# A nanobody against a Bacteroidales DUF2007 domain

A phenylalanine sits on a strand of the DUF2007 domain-containing protein from Bacteroidales, its ring flanked by the aliphatic side chains of two helices. This surface is the target for the nanobody studied here.

Target sequence: MSELKTVAKFADPMLASISQGLLESNGIRAEIFGEVSSYPSFNVAEQDIELKVNAEDYDSALSILAASDKAE

Starting nanobody: QVQLQESGGGLVQAGGSLRLSCKASGIGSRISLMTWYRQAPGKERELVALIFGGSLTRTVDSVKGRFTISRDNVQNTVYLEMNNLKPEDTAVYYCNAYVFREMTSYWGQGTQVTVSS

Here is the predicted structure of the unmutated complex.
């Protein structure tokens, strides 16, 4: 059973989806967890959506998200 | 003490252009995902464009080819170049910085863009 580790937390499901796409285009499997708030707001305290990767991929995933020079 | 300040909004006629700026103070060299959102009256906030720590960008289909996001990591400033503006682009535009190490999102107060026909 692979251990999942949270690489990012978002309030916006589109940010999670785009970040997941970036990771997967770089060969890292990523899964999105959590519920979208039904209350439309820019509230910084509502980061309910977690993007998770296998623990062994965590450092690589952060590096890809932080560097972001590799599209697709 | 990260603070984001948007500027560059205003009133413009359809077909016109504006350049929004978002200056992040207190962020230092922390790596972040920078995003522009907008919210029109009576509507939900919507994503407009984003730029990861380097040069990777994404824009939503409704503004693709008209809006360009860029960033200056030395000045910690993100720009949104908006061309060929349409009345439906009228909204308050907010910038957001998601700092990966902190897993924390920071918001600006917003800047109004009004496009008249």
């Amino acid at each position: 059973m692979s251990e999942l580790k949270t690489v990012a937390k978002f309030a916006d499901p589109m940010l999670a989806s785009i970040s997941q796409g970036l990771l997967e285009s770089n060969g890292i499997r990523a899964e999105i967890f959590g519920e979208v708030s039904s209350y439309p707001s820019f509230n910084v305290a509502e980061q309910d959506i977690e993007l998770k990767v296998n623990a062994e991929d965590y450092d690589s995933a952060l590096s890809i998200l932080a560097a972001s020079d590799k599209a697709e | 003490q990260v603070q984001l300040q948007e500027s560059g909004g205003g009133l413009v006629q359809a077909g016109g252009s504006l350049r929004l700026s978002c200056k992040a103070s207190g962020i230092g060299s922390r790596i972040s995902l920078m995003t522009w959102y907008r919210q029109a009256p009576g509507k939900e906030r919507e994503l407009v464009a984003l730029i990861f720590g380097g040069s990777l960008t994404r824009t939503v289909d409704s503004v693709k080819g008209r809006f360009t996001i860029s960033r200056d990591n030395v000045q910690n400033t993100v720009y949104l170049e908006m061309n060929n503006l349409k009345p439906e682009d009228t909204a308050v535009y907010y910038c957001n910085a998601y700092v990966f190490r902190e897993m924390t999102s920071y918001w600006g107060q917003g800047t109004q863009v009004t496009v008249s026909s």

All structures and outcomes are computed, so each verdict describes the quality of a predicted interface that no experiment has tested.

At the start, the target's F10 lies against binder L33 in CDR1 and Y98 in CDR3, while CDR2 covers the target helix bearing I18 and L22. Each mutant is made from, and compared with, the best design so far, called the parent. All replacements are in the binder.

## 1. Positions 35 and 98

The mutant combines T to I at position 35 with Y to K at position 98, and is about level with the parent by the score. I35 packs against target L15, which threonine only grazed. K98 keeps the contact with target F10 and the hydrogen bond to the K9 backbone, trading other strand packing for a bond to Q47. Lysine's long stem and donor tip may partly imitate tyrosine. The parent stays.

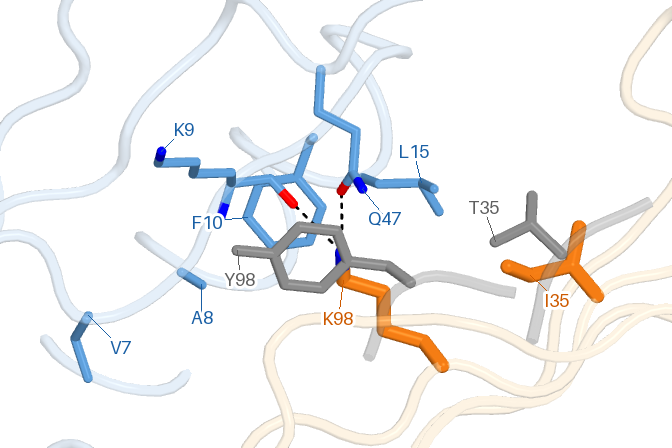
Y to K at position 98 and T to I at position 35 near target K9, F10, L15 and Q47, with old side chains gray, new ones orange and target residues blue. Only one of the repeated predictions is pictured each time, with dashes for its possible hydrogen bonds; only those that persist from model to model count as bonds in the text.

## 2. Positions 33 and 105

With L to I at position 33 and S to I at position 105, the mutant is inferior by the score. The pose shifts, and I105 in CDR3 gains target V44 and Q47. I33 keeps target L15 but loses F10, perhaps because isoleucine branches closer to the backbone than leucine.

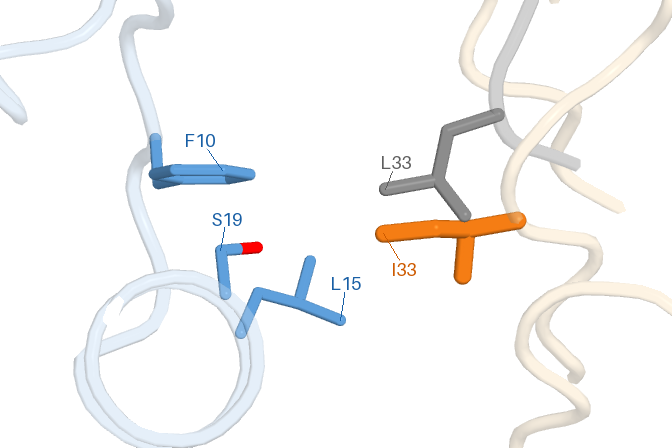
L to I at position 33, beside target F10, L15 and S19.

## 3. Positions 54, 55 and 58

CDR2 receives G to R at position 54, S to Q at position 55 and R to W at position 58. The mutant is superior by the score and becomes the parent. The broad W58 ring covers target M14 as well as I18, while positions 54 and 55 give up hydrogen bonds to target A67 and D69. In the shifted pose, binder S32 bonds to the target's L65 backbone and binder F100 reaches F10. The gain may come from this overall reseating.

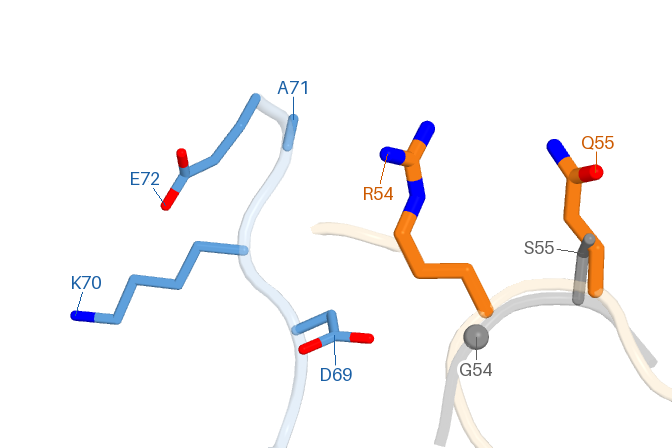
G to R at position 54 and S to Q at position 55 near target D69 to E72, with the old binder laid onto the new pose.

## 4. Positions 29, 52 and 101

S to I at position 29, F to I at position 52 and R to K at position 101 leave the score about unchanged. I52 touches target I18, S19 and L22 just as phenylalanine did, suggesting that this patch needs no ring. K101 retains target A66, and position 29 stays off the interface. None of the replacements is kept.

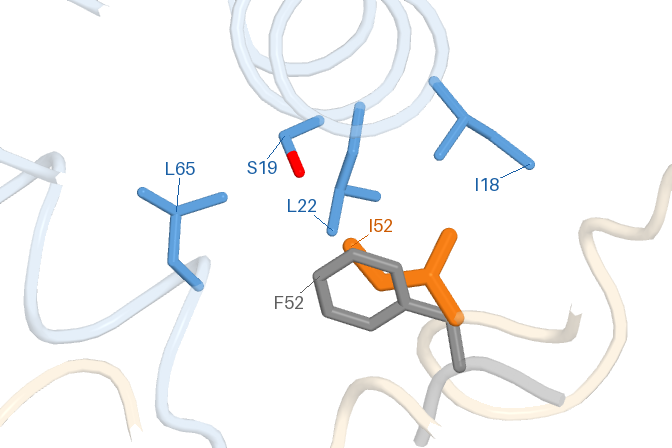
F to I at position 52, with target I18, S19, L22 and L65.

## 5. Positions 31, 54 and 101

The replacements are I to L at position 31, R to N at position 54 and R to M at position 101. By the score, the result is inferior. L31 reaches target A66 and N54 forms a backbone hydrogen bond with A67, but M101 leaves A66. The pose moves, undoing the bond from binder S32 to target L65 and the contact of binder F100 with F10, losses that may outweigh the gains.

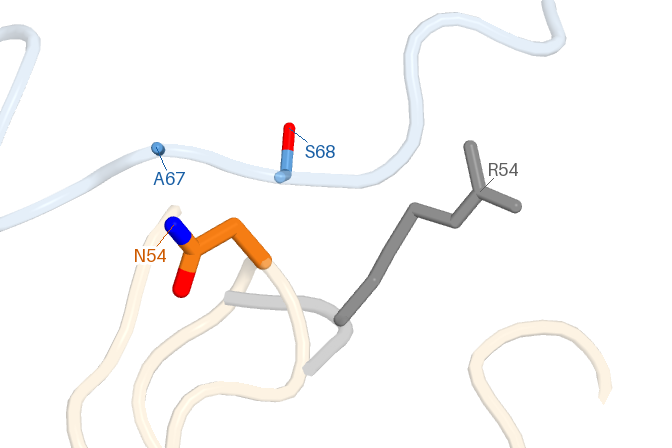
R to N at position 54 near target A67 and S68, with the old binder laid onto the new pose.

## 6. Positions 29, 33 and 56

S to N at position 29, L to Y at position 33 and L to S at position 56 give a mutant far inferior by the score. Y33 gains target L65 and a hydrogen bond to S19, but abandons L15. Binder S32, F52 and F100 each lose a contact, so the larger ring may disturb its neighbours. The other two positions had little or no contact to lose.

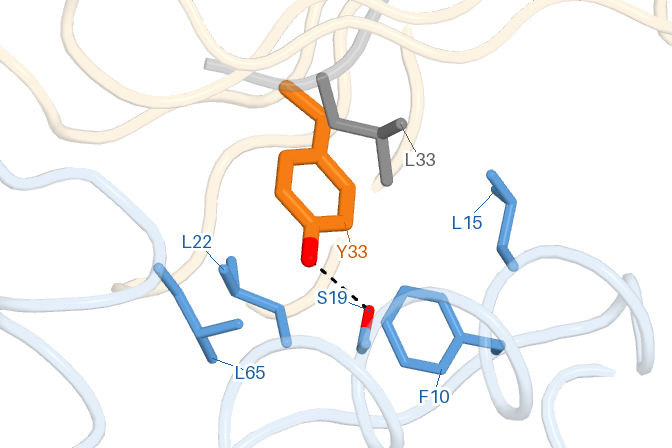
L to Y at position 33, among target F10, L15, S19 and L65.

## 7. Positions 98, 100 and 101

CDR3 takes Y to T at position 98, F to L at position 100 and R to H at position 101. The mutant is far inferior by the score and cannot be placed reliably on the target. In the parent, Y98 and F100 both lie against target A8 and F10, and F100 also reaches L65 and A66. Shrinking both probably removes central packing.

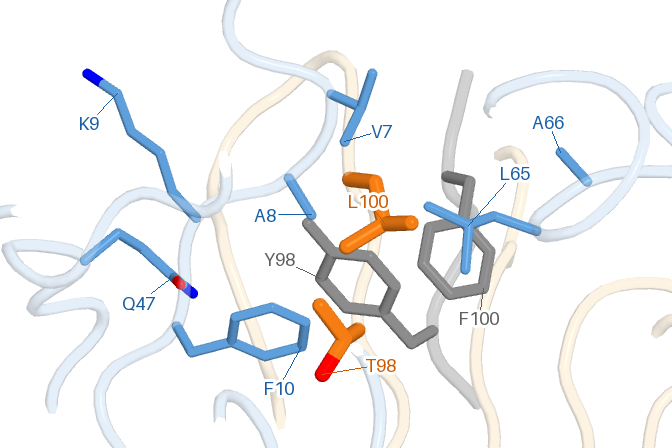
Y to T at position 98 and F to L at position 100, with target A8, K9, F10 and L65.

## 8. Positions 98 and 100

Pairing Y to F at position 98 with F to L at position 100 proves far inferior by the score. No dependable pose emerges. Phenylalanine lacks the hydroxyl that can bond to the target's K9 backbone, and leucine offers less surface than a ring. Hydrophobic character alone seems insufficient for this pair.

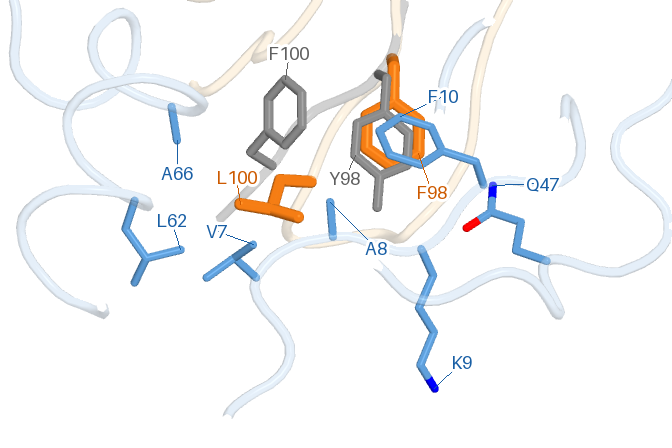
Y to F at position 98 and F to L at position 100, near target A8, K9, F10 and A66.

## 9. Positions 52, 98 and 101

This mutant carries F to Y at position 52, Y to E at position 98 and R to G at position 101. It is far inferior by the score, and its placement is uncertain. Glutamate cannot donate a hydrogen bond to the target's K9 backbone, although a hydroxyl near target I18 and L22, or a looser CDR3, could also contribute.

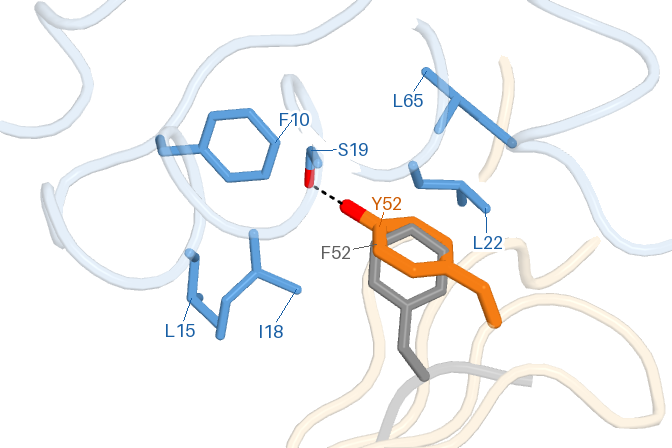
F to Y at position 52, facing target I18, S19 and L22.

## 10. Positions 50, 98 and 101

After L to Y at position 50, Y to D at position 98 and R to M at position 101, the design is far inferior by the score. Without a trustworthy pose, reasons are tentative. Aspartate would put a short, charged group where a ring covered target F10, and tyrosine may be too bulky where L50 met target I18.

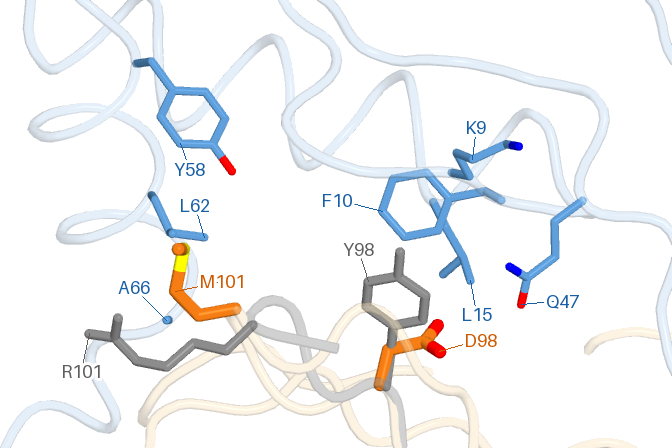
Y to D at position 98 and R to M at position 101 near target K9, F10, L62 and A66, with the mutant laid onto the parent's pose.

## 11. Positions 52 and 58

F to I at position 52 comes with W to R at position 58. Superior by the score, this mutant is the new parent. I52 preserves packing against target I18, S19 and L22. The restored R58 keeps I18 and exchanges M14 for a hydrogen bond to S17, while binder L50 spreads onto target M14 and L15. Since I52 also appeared in the neutral mutant 4, arginine or the combination is the likelier cause.

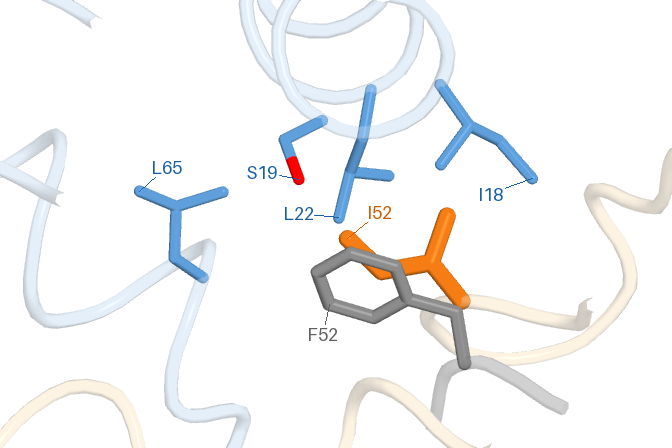
F to I at position 52, beside target I18, S19, L22 and L65.

## 12. Positions 35, 50 and 53

Together, T to I at position 35, L to D at position 50 and G to A at position 53 are far inferior by the score. The complex has no reliable arrangement. I35 was tolerated in mutant 1, so suspicion falls on D50, which puts a charge where leucine met the target's nonpolar M14, L15 and I18. An effect of A53 is not excluded.

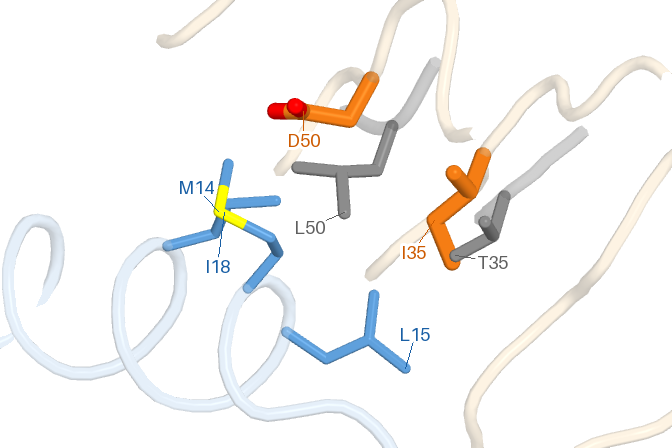
L to D at position 50 and T to I at position 35, with target M14, L15 and I18.

## 13. Positions 35 and 100

The score rates T to L at position 35 with F to L at position 100 as far inferior. No convincing pose is found, this time with Y98 intact. Leucine may fail to span the target's A8, F10, L65 and A66 as F100 does, though L35 could also crowd target L15.

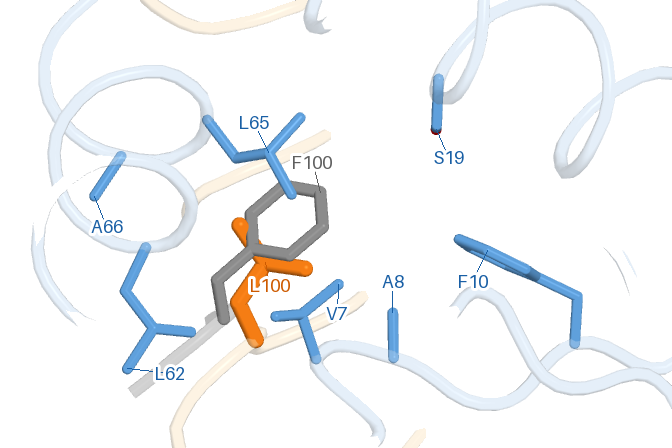
F to L at position 100, among target A8, F10, L65 and A66.

## 14. Positions 29, 33 and 50

S to Y at position 29, L to Y at position 33 and L to I at position 50 make the design inferior by the score. Y29 gains the target's tail from D69 to A71. Y33 again swaps target L15 for a bond to S19, I50 loses I18, and binder I52 loses S19 and L22. Tail contacts apparently do not repay lost helix packing.

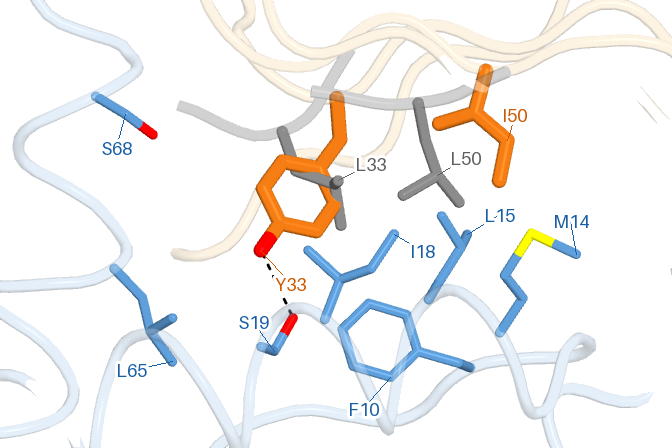
L to Y at position 33 and L to I at position 50, near target F10, M14, L15, I18 and S19.

## 15. Positions 56, 100 and 103

Here L to V at position 56 joins F to T at position 100 and M to H at position 103. The mutant is far inferior by the score, with its docking unresolved. The parent's M103 lies along target T6 to K9, and its F100 covers A8 and F10, so two more polar residues probably leave this strand poorly covered.

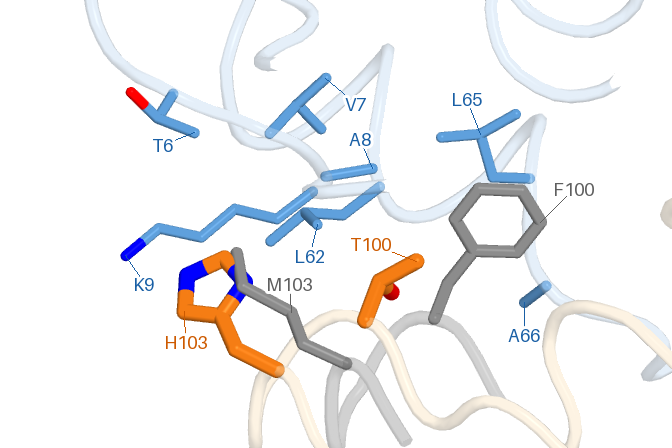
F to T at position 100 and M to H at position 103, with target T6 to K9, L65 and A66.

## 16. Positions 32 and 100

A mutant bearing S to M at position 32 and F to S at position 100 is far inferior by the score. Its contacts cannot be assigned with confidence. Methionine lacks the hydroxyl suited to the target's L65 backbone, and serine cannot fill the space of the F100 ring. Either loss could matter.

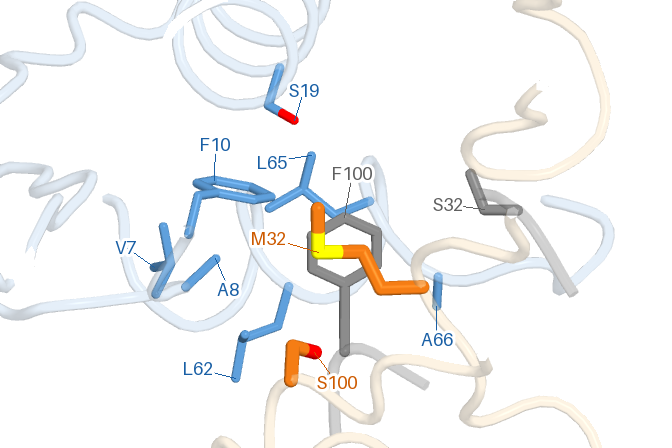
S to M at position 32 and F to S at position 100, near target A8, F10, L65 and A66.

## 17. Positions 56, 58 and 98

L to Q at position 56, R to S at position 58 and Y to M at position 98 yield a design far inferior by the score. The pose shifts. Q56 keeps only target L22, and S58 loses the bond to S17. M98 still touches target F10 but makes no bond to the K9 backbone. Helix and strand both lose contacts, so the cost may be shared.

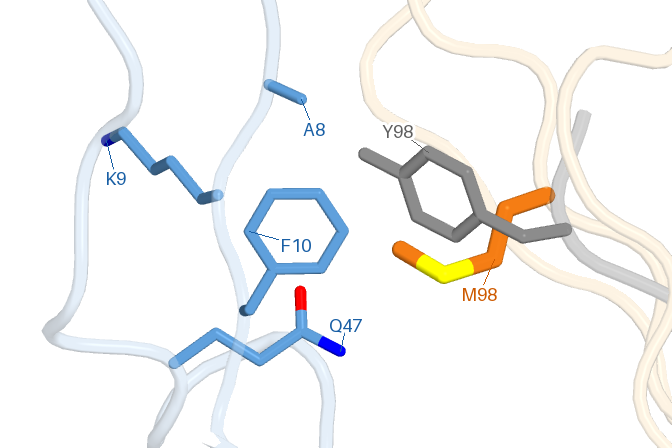
Y to M at position 98, beside target A8, K9, F10 and Q47.

## 18. Positions 30, 31 and 56

With R to S at position 30, I to T at position 31 and L to R at position 56, the mutant is superior by the score and becomes the parent. R56 retains leucine's packing against target I18, G21 and L22 and adds a hydrogen bond to S25. That is the most visible explanation, since positions 30 and 31 have little or no contact before or after, but it is not tested alone.

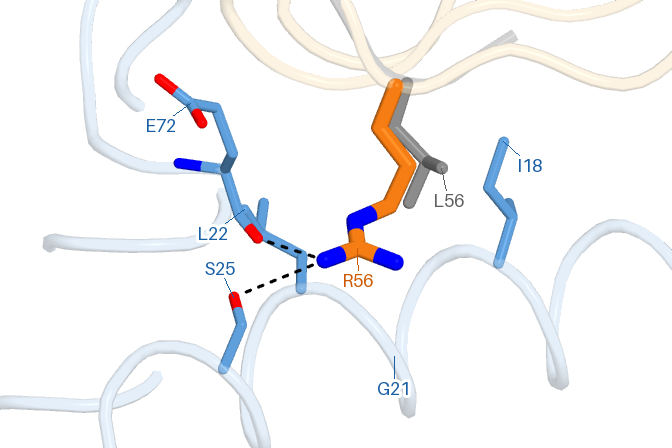
L to R at position 56, along target I18, G21, L22 and S25.

## 19. Positions 32, 54 and 56

The replacements are S to F at position 32, R to A at position 54 and R to S at position 56. By the score, the mutant is far inferior. F32 loses serine's bonds to the backbone of target L65 and A67, A54 leaves S68 and D69, and S56 no longer reaches the helix. Several anchors at the rim appear to go at once.

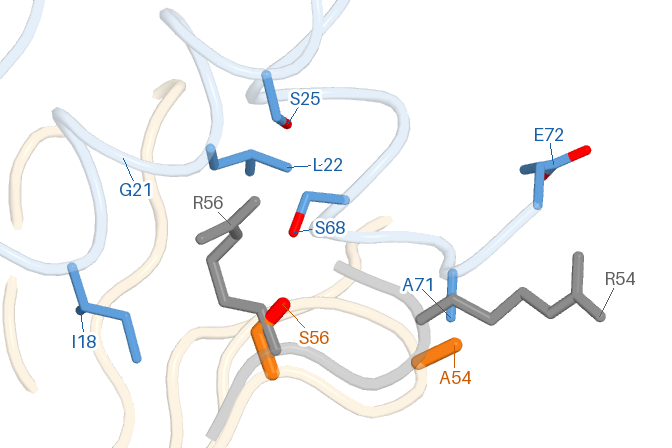
R to S at position 56 and R to A at position 54, with target I18, L22, S25, S68 and A71.

## What the target asks of a binder

The best design is mutant 18, far superior to the start by the score and with a confidently predicted interface. It carries S30, T31, I52, R54, Q55 and R56 in place of the starting residues.

Final nanobody: QVQLQESGGGLVQAGGSLRLSCKASGIGSSTSLMTWYRQAPGKERELVALIIGRQRTRTVDSVKGRFTISRDNVQNTVYLEMNNLKPEDTAVYYCNAYVFREMTSYWGQGTQVTVSS

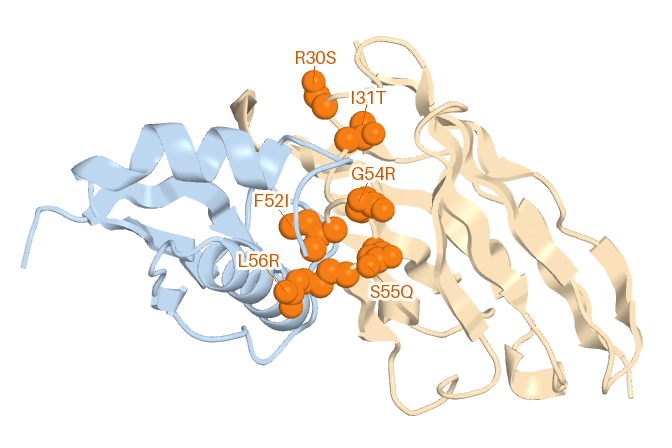
The final complex, with the target pale blue, the binder pale orange and side chains that differ from the start as orange spheres.

Because replacements always come in groups, preferences at single positions are inferences. Along the target strand, the predictions favor binder F100 bridging A8 and F10 to L65, with binder M103 lying over T6 to A8. Every mutant with a smaller residue at position 100 loses its reliable pose. Position 98 suits a long side chain that both touches target F10 and donates a hydrogen bond to the K9 backbone: tyrosine does this, and lysine is tolerated.

On the target helix from M14 to S25, the predictions favor medium-sized hydrophobic residues at the centre, namely binder L33, L50 and I52, with phenylalanine also accepted at 52. At the edge, arginines at 56 and 58 combine packing with hydrogen bonds to target S25 and S17. A small donor, binder S32, suits the backbone of target L65 and A67.

The predictions argue against acidic residues at 50 or 98, tyrosine at 33, bulk at 32, short polar residues at 56 or 58, and removal of the ring at 100.